Student: The target is a DUF7793 domain-containing protein from Salegentibacter.

Target sequence: MQEESEYATMWVSEGILFFTFKPLAELDLKEAQIIVASRLKFQNKTPYPVLCNIYNLKTVSEEAADYLATEGITLVPAIALLCNSYYHRVLAEVFIKLHNLAKPIQIFSNKQEALDYLQKFI

Starting binder sequence: STGMEKAIREMQRQVKMIQREVAKTLKKLRRKALALGKYKTANKAKKQIAKLDEAAKGNDIPLGQRLVAQGLDLIKEAVKVVRDAQ

Modelled complex:
């Protein structure tokens, strides 16, 4: 039920895809492409709202961020970004403002609130 | 003294790091705005970058957070200006 790739772990529970970035000093376009391909293979054409844990995320290149905001939301009807620091919260806000994503996305510091939000999109 | 002092120093570090990241983002948007002839937006970005850079030399958490919030608002505004001009 759980998939572990070089750069992320993911699993599905009750219609929600739980996704966690692994620690990486810099996430560049190559890594973003590998991550998205792994998630799409794991989803096997089934869309899931995603709870995305960014606790481990450090530097994300402009090219990687752009890829994640476009190709990276394939089969994802909604995203909840879970953060645990002021730093990550503001980085997530910058990401959302820069990319004007075509899908619902919100930032949470409380996991249950994130799950409650995602329930609307199952 | 240690637990609270460590938490304050950690928040000071995070505020400085994010001030620099927001300033970096505004610098990129300013270059795009200049290239598109959007000089009012470019000048707003220049002013905010200067405030962020100056505040990052210190450890004033409330000031740094206010400047970051203003920077985020300006990022949203600048992205719209750049997108509409392209």

Tutor: All structures and binding effects here are predictions from modelled interfaces, not measurements.

Student: Does L29F with K32R give the target a stronger partner than the starting binder, our first parent sequence?

Tutor: No, a far weaker one is predicted. In the parent sequence, binder L29 rests against target L98, and binder K32 grazes target E62. The new design has no reliable placement on the target, so there are no new contacts to show which substitution is responsible.

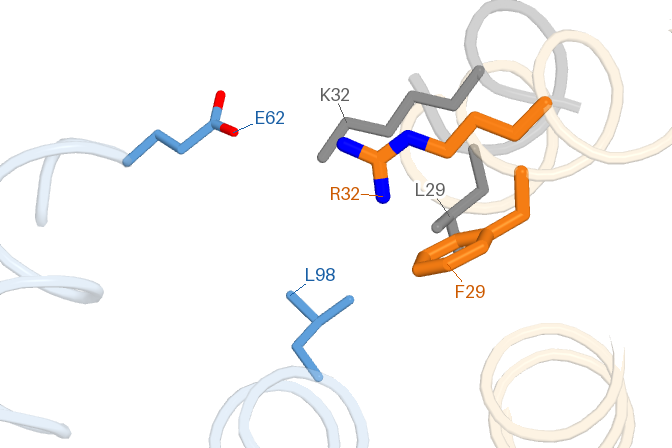
L29F and K32R beside target E62 and L98, with old side chains in gray, new ones in orange and target residues in blue. Only one of the repeated predictions is pictured each time, with dashes for its possible hydrogen bonds; some don't hold up in repeat predictions, and the text doesn't count them.

Student: Is I18V with I75A an upgrade for binding?

Tutor: No, it's a predicted downgrade. On the binder's first helix, I18 touches target Y86, Y87, V90 and L91, and valine keeps all but L91. On its third helix, alanine gives up I75's faint contact with target V94, K97 and L98. Reduced hydrophobic contact may be the cost, though the two effects can't be separated.

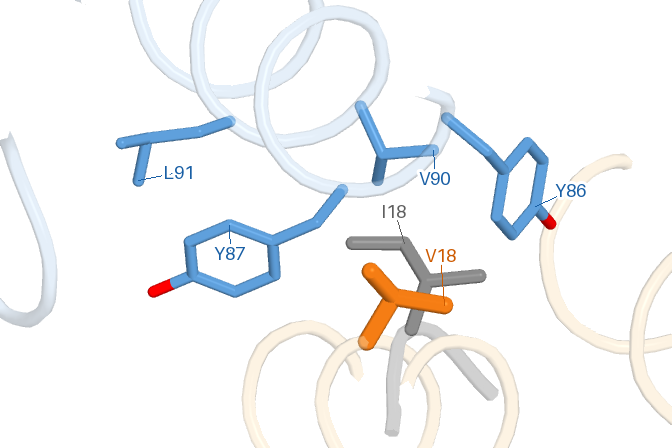
I18V with target Y86, Y87, V90 and L91.

Student: Would E21I with I75V tighten or loosen the grip on the target?

Tutor: Loosen it greatly, by prediction. Binder position 21 switches from target L91 to Y87, while binder V75 settles against target K97. Elsewhere, binder M11 loses target Y86, binder I18 loses target L91, and binder Q14 loses its hydrogen bond to the backbone of target Y87. The pair seems to unseat the first helix.

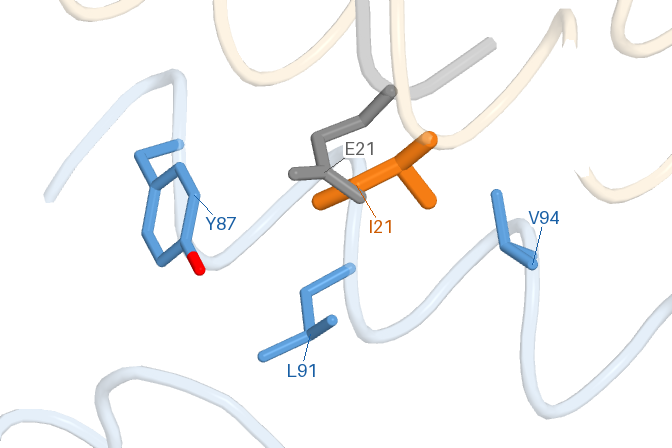
E21I with target Y87, L91 and V94.

Student: Assume V15L and K32R are introduced. Is binding predicted to drop?

Tutor: Yes, steeply. Binder R32 turns a glancing contact with target E62 into a salt bridge, but L15 only brushes target Y86, where V15 sits firmly. Binder M11 also loses that tyrosine, and binder Q14 loses its packing and hydrogen bond with target Y87. The longer leucine may fit poorly here, although this design doesn't isolate it.

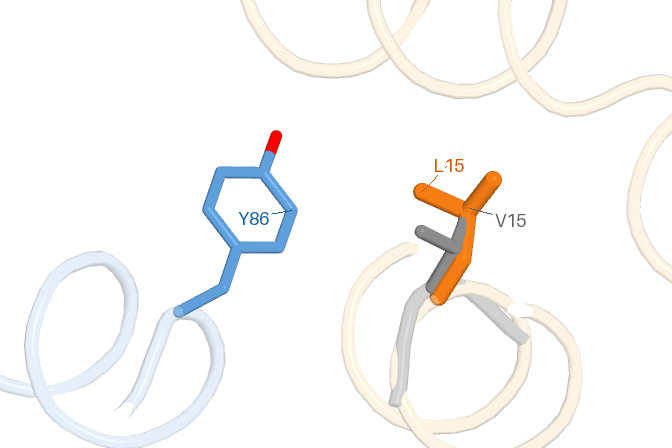
V15L beside target Y86.

Student: How would you classify the effect of Q65W on affinity: enhancing, neutral or detrimental?

Tutor: Strongly detrimental, as computed. Q65, on the binder's third helix, lies against target Y86, and with tryptophan no dependable bound arrangement emerges. The large indole ring may need more room than this spot offers.

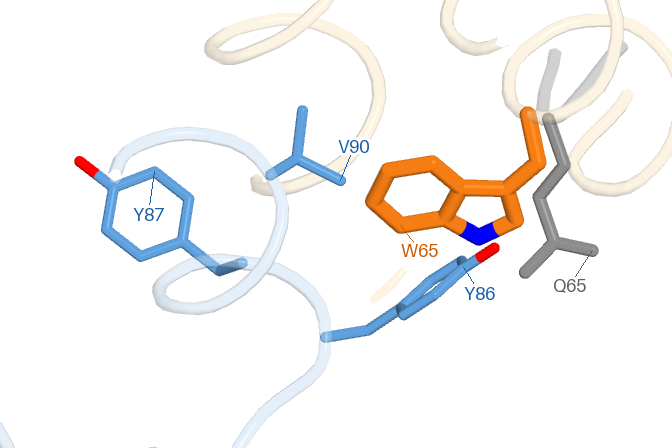
Q65W with target Y86, Y87 and V90.

Student: Would the binder bind better or worse after I18A?

Tutor: Better, the prediction says, and this design becomes the parent sequence. Alanine keeps target Y86 and V90 while giving up Y87 and L91, and binder L72 loses target V90. Lost contacts don't explain a gain by themselves. Possibly a lone methyl group lets the first helix sit more comfortably against the target than a branched side chain does.

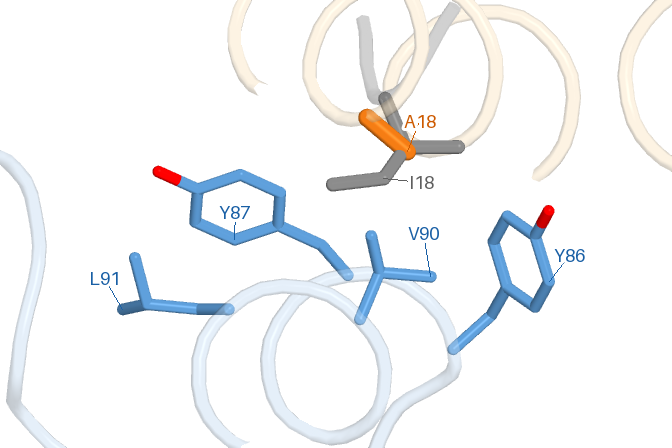
I18A with target Y86, Y87, V90 and L91.

Student: Does A18W give the target a stronger partner than this new parent sequence?

Tutor: No, a much weaker one is expected. Binder A18 tucks against target Y86 and V90, whereas the tryptophan design can't be placed with confidence. That suggests the space is too tight for a bulky ring.

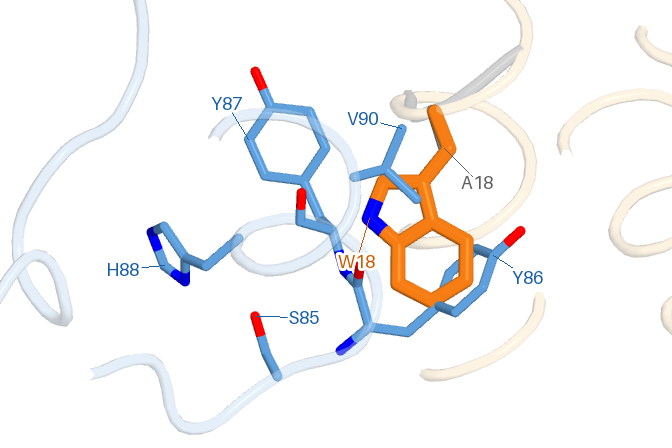
A18W laid onto the earlier design's pose, with target S85, Y86, Y87, H88 and V90.

Student: Is L72K with I75F an upgrade over the parent sequence?

Tutor: No, it's modelled as a downgrade. Binder position 72 trades packing against target E93, V94 and K97 for a salt bridge with E93. Binder F75 presses on target V94, K97 and L98, where isoleucine only skims the first two. Salt bridges also appear from binder K28 and R31 to target D66 and E62, respectively. However, binder Q14 loses its hydrogen bond to target Y87, and binder V79 loses target L98. Charges pay a price for shedding water, so the new bridges may not repay these losses.

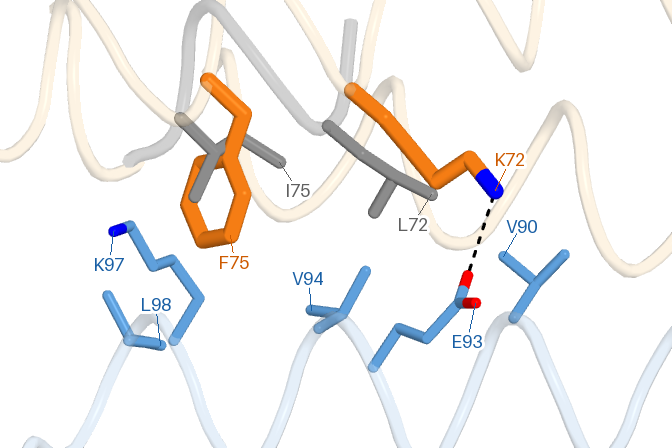
L72K and I75F with target V90, E93, V94, K97 and L98.

Student: Would M17F tighten or loosen the grip?

Tutor: Neither, by prediction, so M17 stays. Both side chains lean from the binder's first helix onto target Y87. The ring finds no additional partner and apparently covers the tyrosine about as well as flexible methionine.

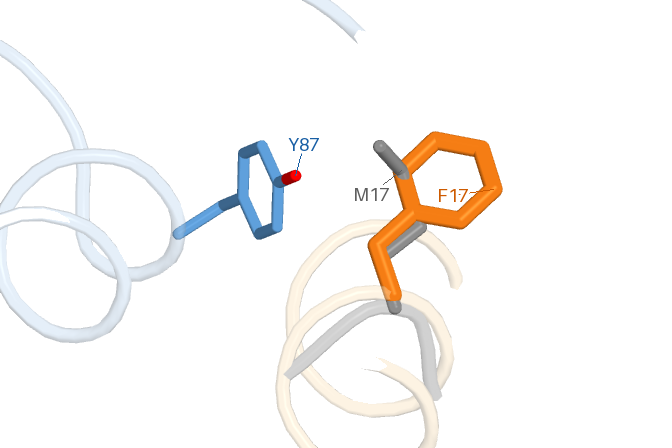
M17F beside target Y87.

Student: Suppose Q14D and Q65L go in together. Is binding predicted to drop?

Tutor: No, it's predicted to stay about level, and neither is kept. Binder Q14 hydrogen-bonds to the backbone of target Y86 and Y87, while aspartate simply lies against both residues. Binder L65 touches target Y86 as glutamine does, and binder L72 loses target V94. Either those hydrogen bonds are dispensable or the more hydrophobic L65 compensates.

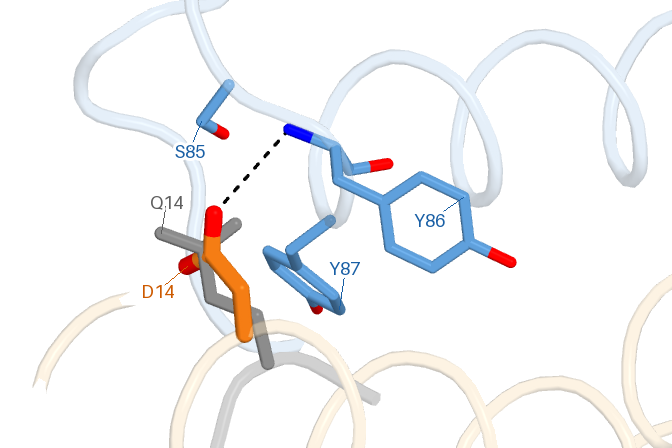
Q14D with target S85, Y86 and Y87.

Student: Is Q14V with A18K enhancing, neutral or detrimental for affinity?

Tutor: Severely detrimental in the prediction. The parent sequence meets target Y86, Y87 and V90 through these positions, but this design finds no convincing pose. Valine's side chain can't form hydrogen bonds, and lysine puts length and charge into alanine's largely nonpolar niche. Crowding would agree with A18W, but either substitution could contribute.

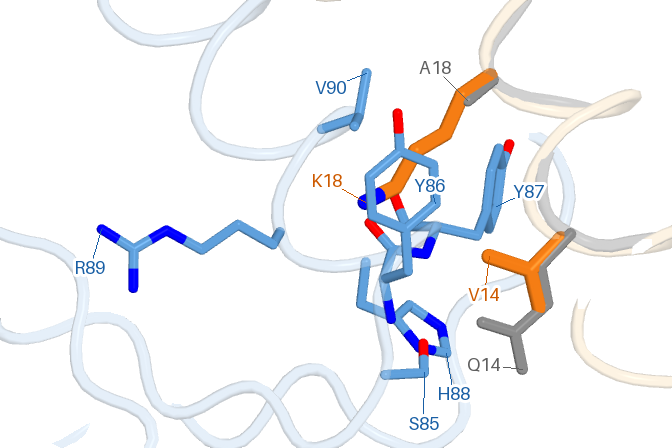
A18K and Q14V laid onto the earlier design's pose, with target S85, Y86, Y87, H88, R89 and V90.

Student: Would binding be better or worse after Q14Y?

Tutor: Neither, it's expected to be similar, so the parent sequence keeps Q14. Tyrosine gives up the hydrogen bonds to the target backbone and lies across target S85, Y86 and Y87. Its broad ring plausibly makes up in packing what it loses in polar contact.

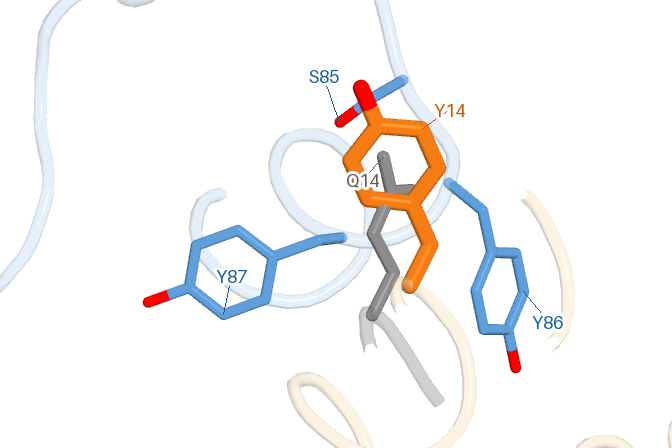
Q14Y with target S85, Y86 and Y87.

Student: Does E21L with K28M give the target a stronger partner?

Tutor: Yes, a stronger one is predicted, and both join I18A in the parent sequence. Binder E21 touches only target L91, whereas leucine reaches Y87, V90, L91 and V94. Binder M28 gives up lysine's salt bridge with target E62, but stays against it and adds target L98. Nonpolar side chains probably suit this hydrophobic stretch better than charged ones, though neither earns the credit alone. The design with E21I fares badly, so side-chain shape or the accompanying residues must matter too.

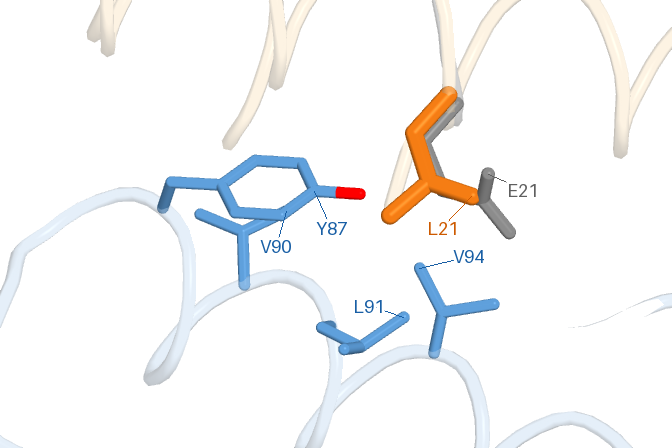
E21L with target Y87, V90, L91 and V94.

Student: Is K76I an upgrade over that parent sequence?

Tutor: No, it's computed to be a sideways move and isn't carried forward. Either side chain, on the binder's third helix, rests against target K97, and binder I75 now does too. Removing a positive charge beside a lysine might seem helpful, but the contacts don't reveal why it brings no gain.

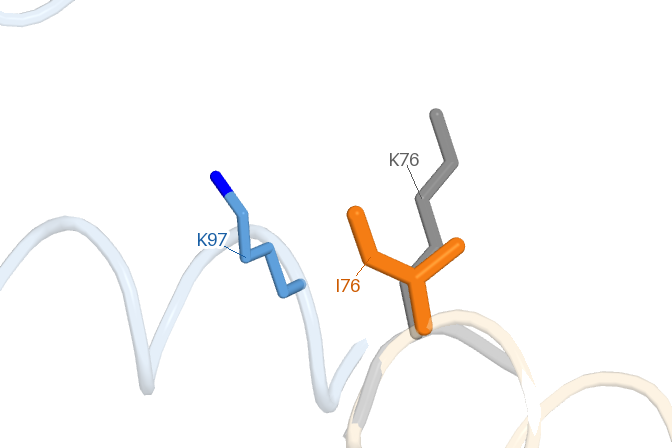
K76I beside target K97.

Student: Would M11H with A18Y tighten or loosen the grip?

Tutor: Loosen it sharply, as modelled, and the binder shifts. H11 loses methionine's hold on target Y86, and binder Y18 meets target Y87 instead of Y86 and V90. Target Y86 also loses binder V15 and the hydrogen bond from binder Q14. Binder M17 moves from target Y87 to K58, and binder L72 picks up target V90. Bulk at binder position 18 again looks disruptive, though M11H may share the blame.

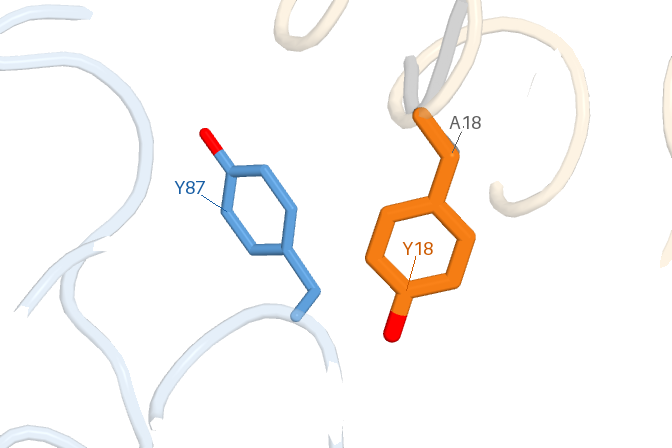
A18Y beside target Y87, with the old binder laid onto the new pose.

Student: Assume A35K is introduced. Is binding predicted to drop?

Tutor: No, it's predicted to stay roughly level, and A35 remains. Neither alanine nor lysine makes lasting contact with the target, so this part of the binder's first helix probably lies beyond the interface.

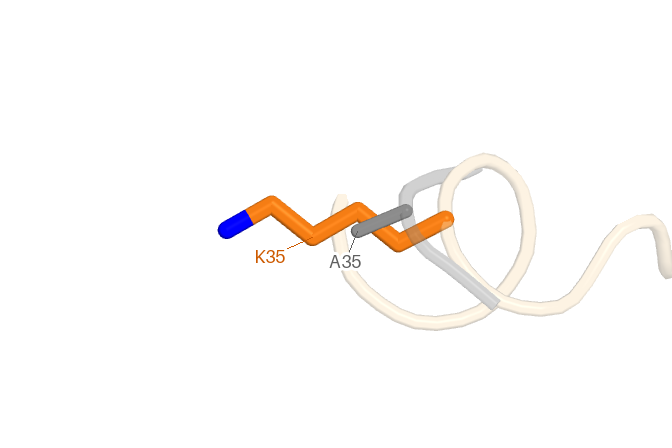
A35K, with no target residue close enough to be drawn.

Student: Which design is best overall?

Tutor: The one carrying I18A, E21L and K28M. It is predicted to bind far better than the start, with a confidently modelled interface.

Final binder sequence: STGMEKAIREMQRQVKMAQRLVAKTLKMLRRKALALGKYKTANKAKKQIAKLDEAAKGNDIPLGQRLVAQGLDLIKEAVKVVRDAQ

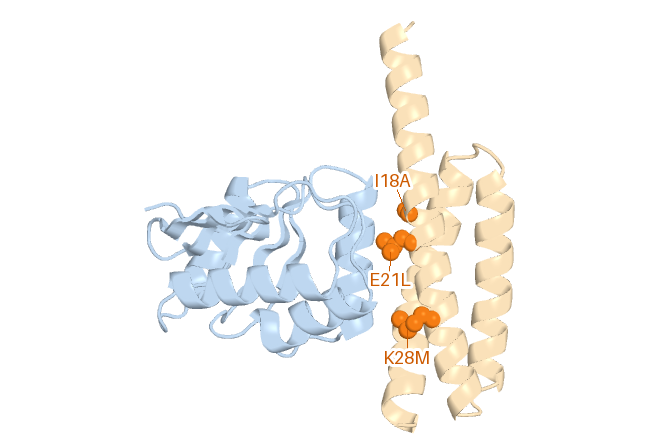
The whole final complex, with the target in pale blue, the binder in pale orange and side chains that differ from the start as orange spheres.

Student: What does this target want from a binder?

Tutor: The predictions favor mostly nonpolar cover over target Y86, Y87, V90, L91, V94 and L98. On the binder's first helix, that means a small alanine at 18, with leucine at 21 and methionine at 28, supported as a pair. Binder M11, V15 and Q65 meet target Y86, while binder T25 and L29 meet target L98. From the third helix, binder V68, L72, K76 and V79 follow the target surface from V90 to L98.

There is some latitude. Binder position 14 accepts hydrogen-bonding glutamine or a packing tyrosine, 17 methionine or phenylalanine, 76 lysine or isoleucine, and 35 alanine or lysine.

The predictions disfavor large side chains at binder position 18, tryptophan at 65, and combinations that pull the first helix away from target Y86 and Y87. Added salt bridges don't rescue designs that lose packing and hydrogen bonds elsewhere, so a close, uncrowded nonpolar fit appears to come first.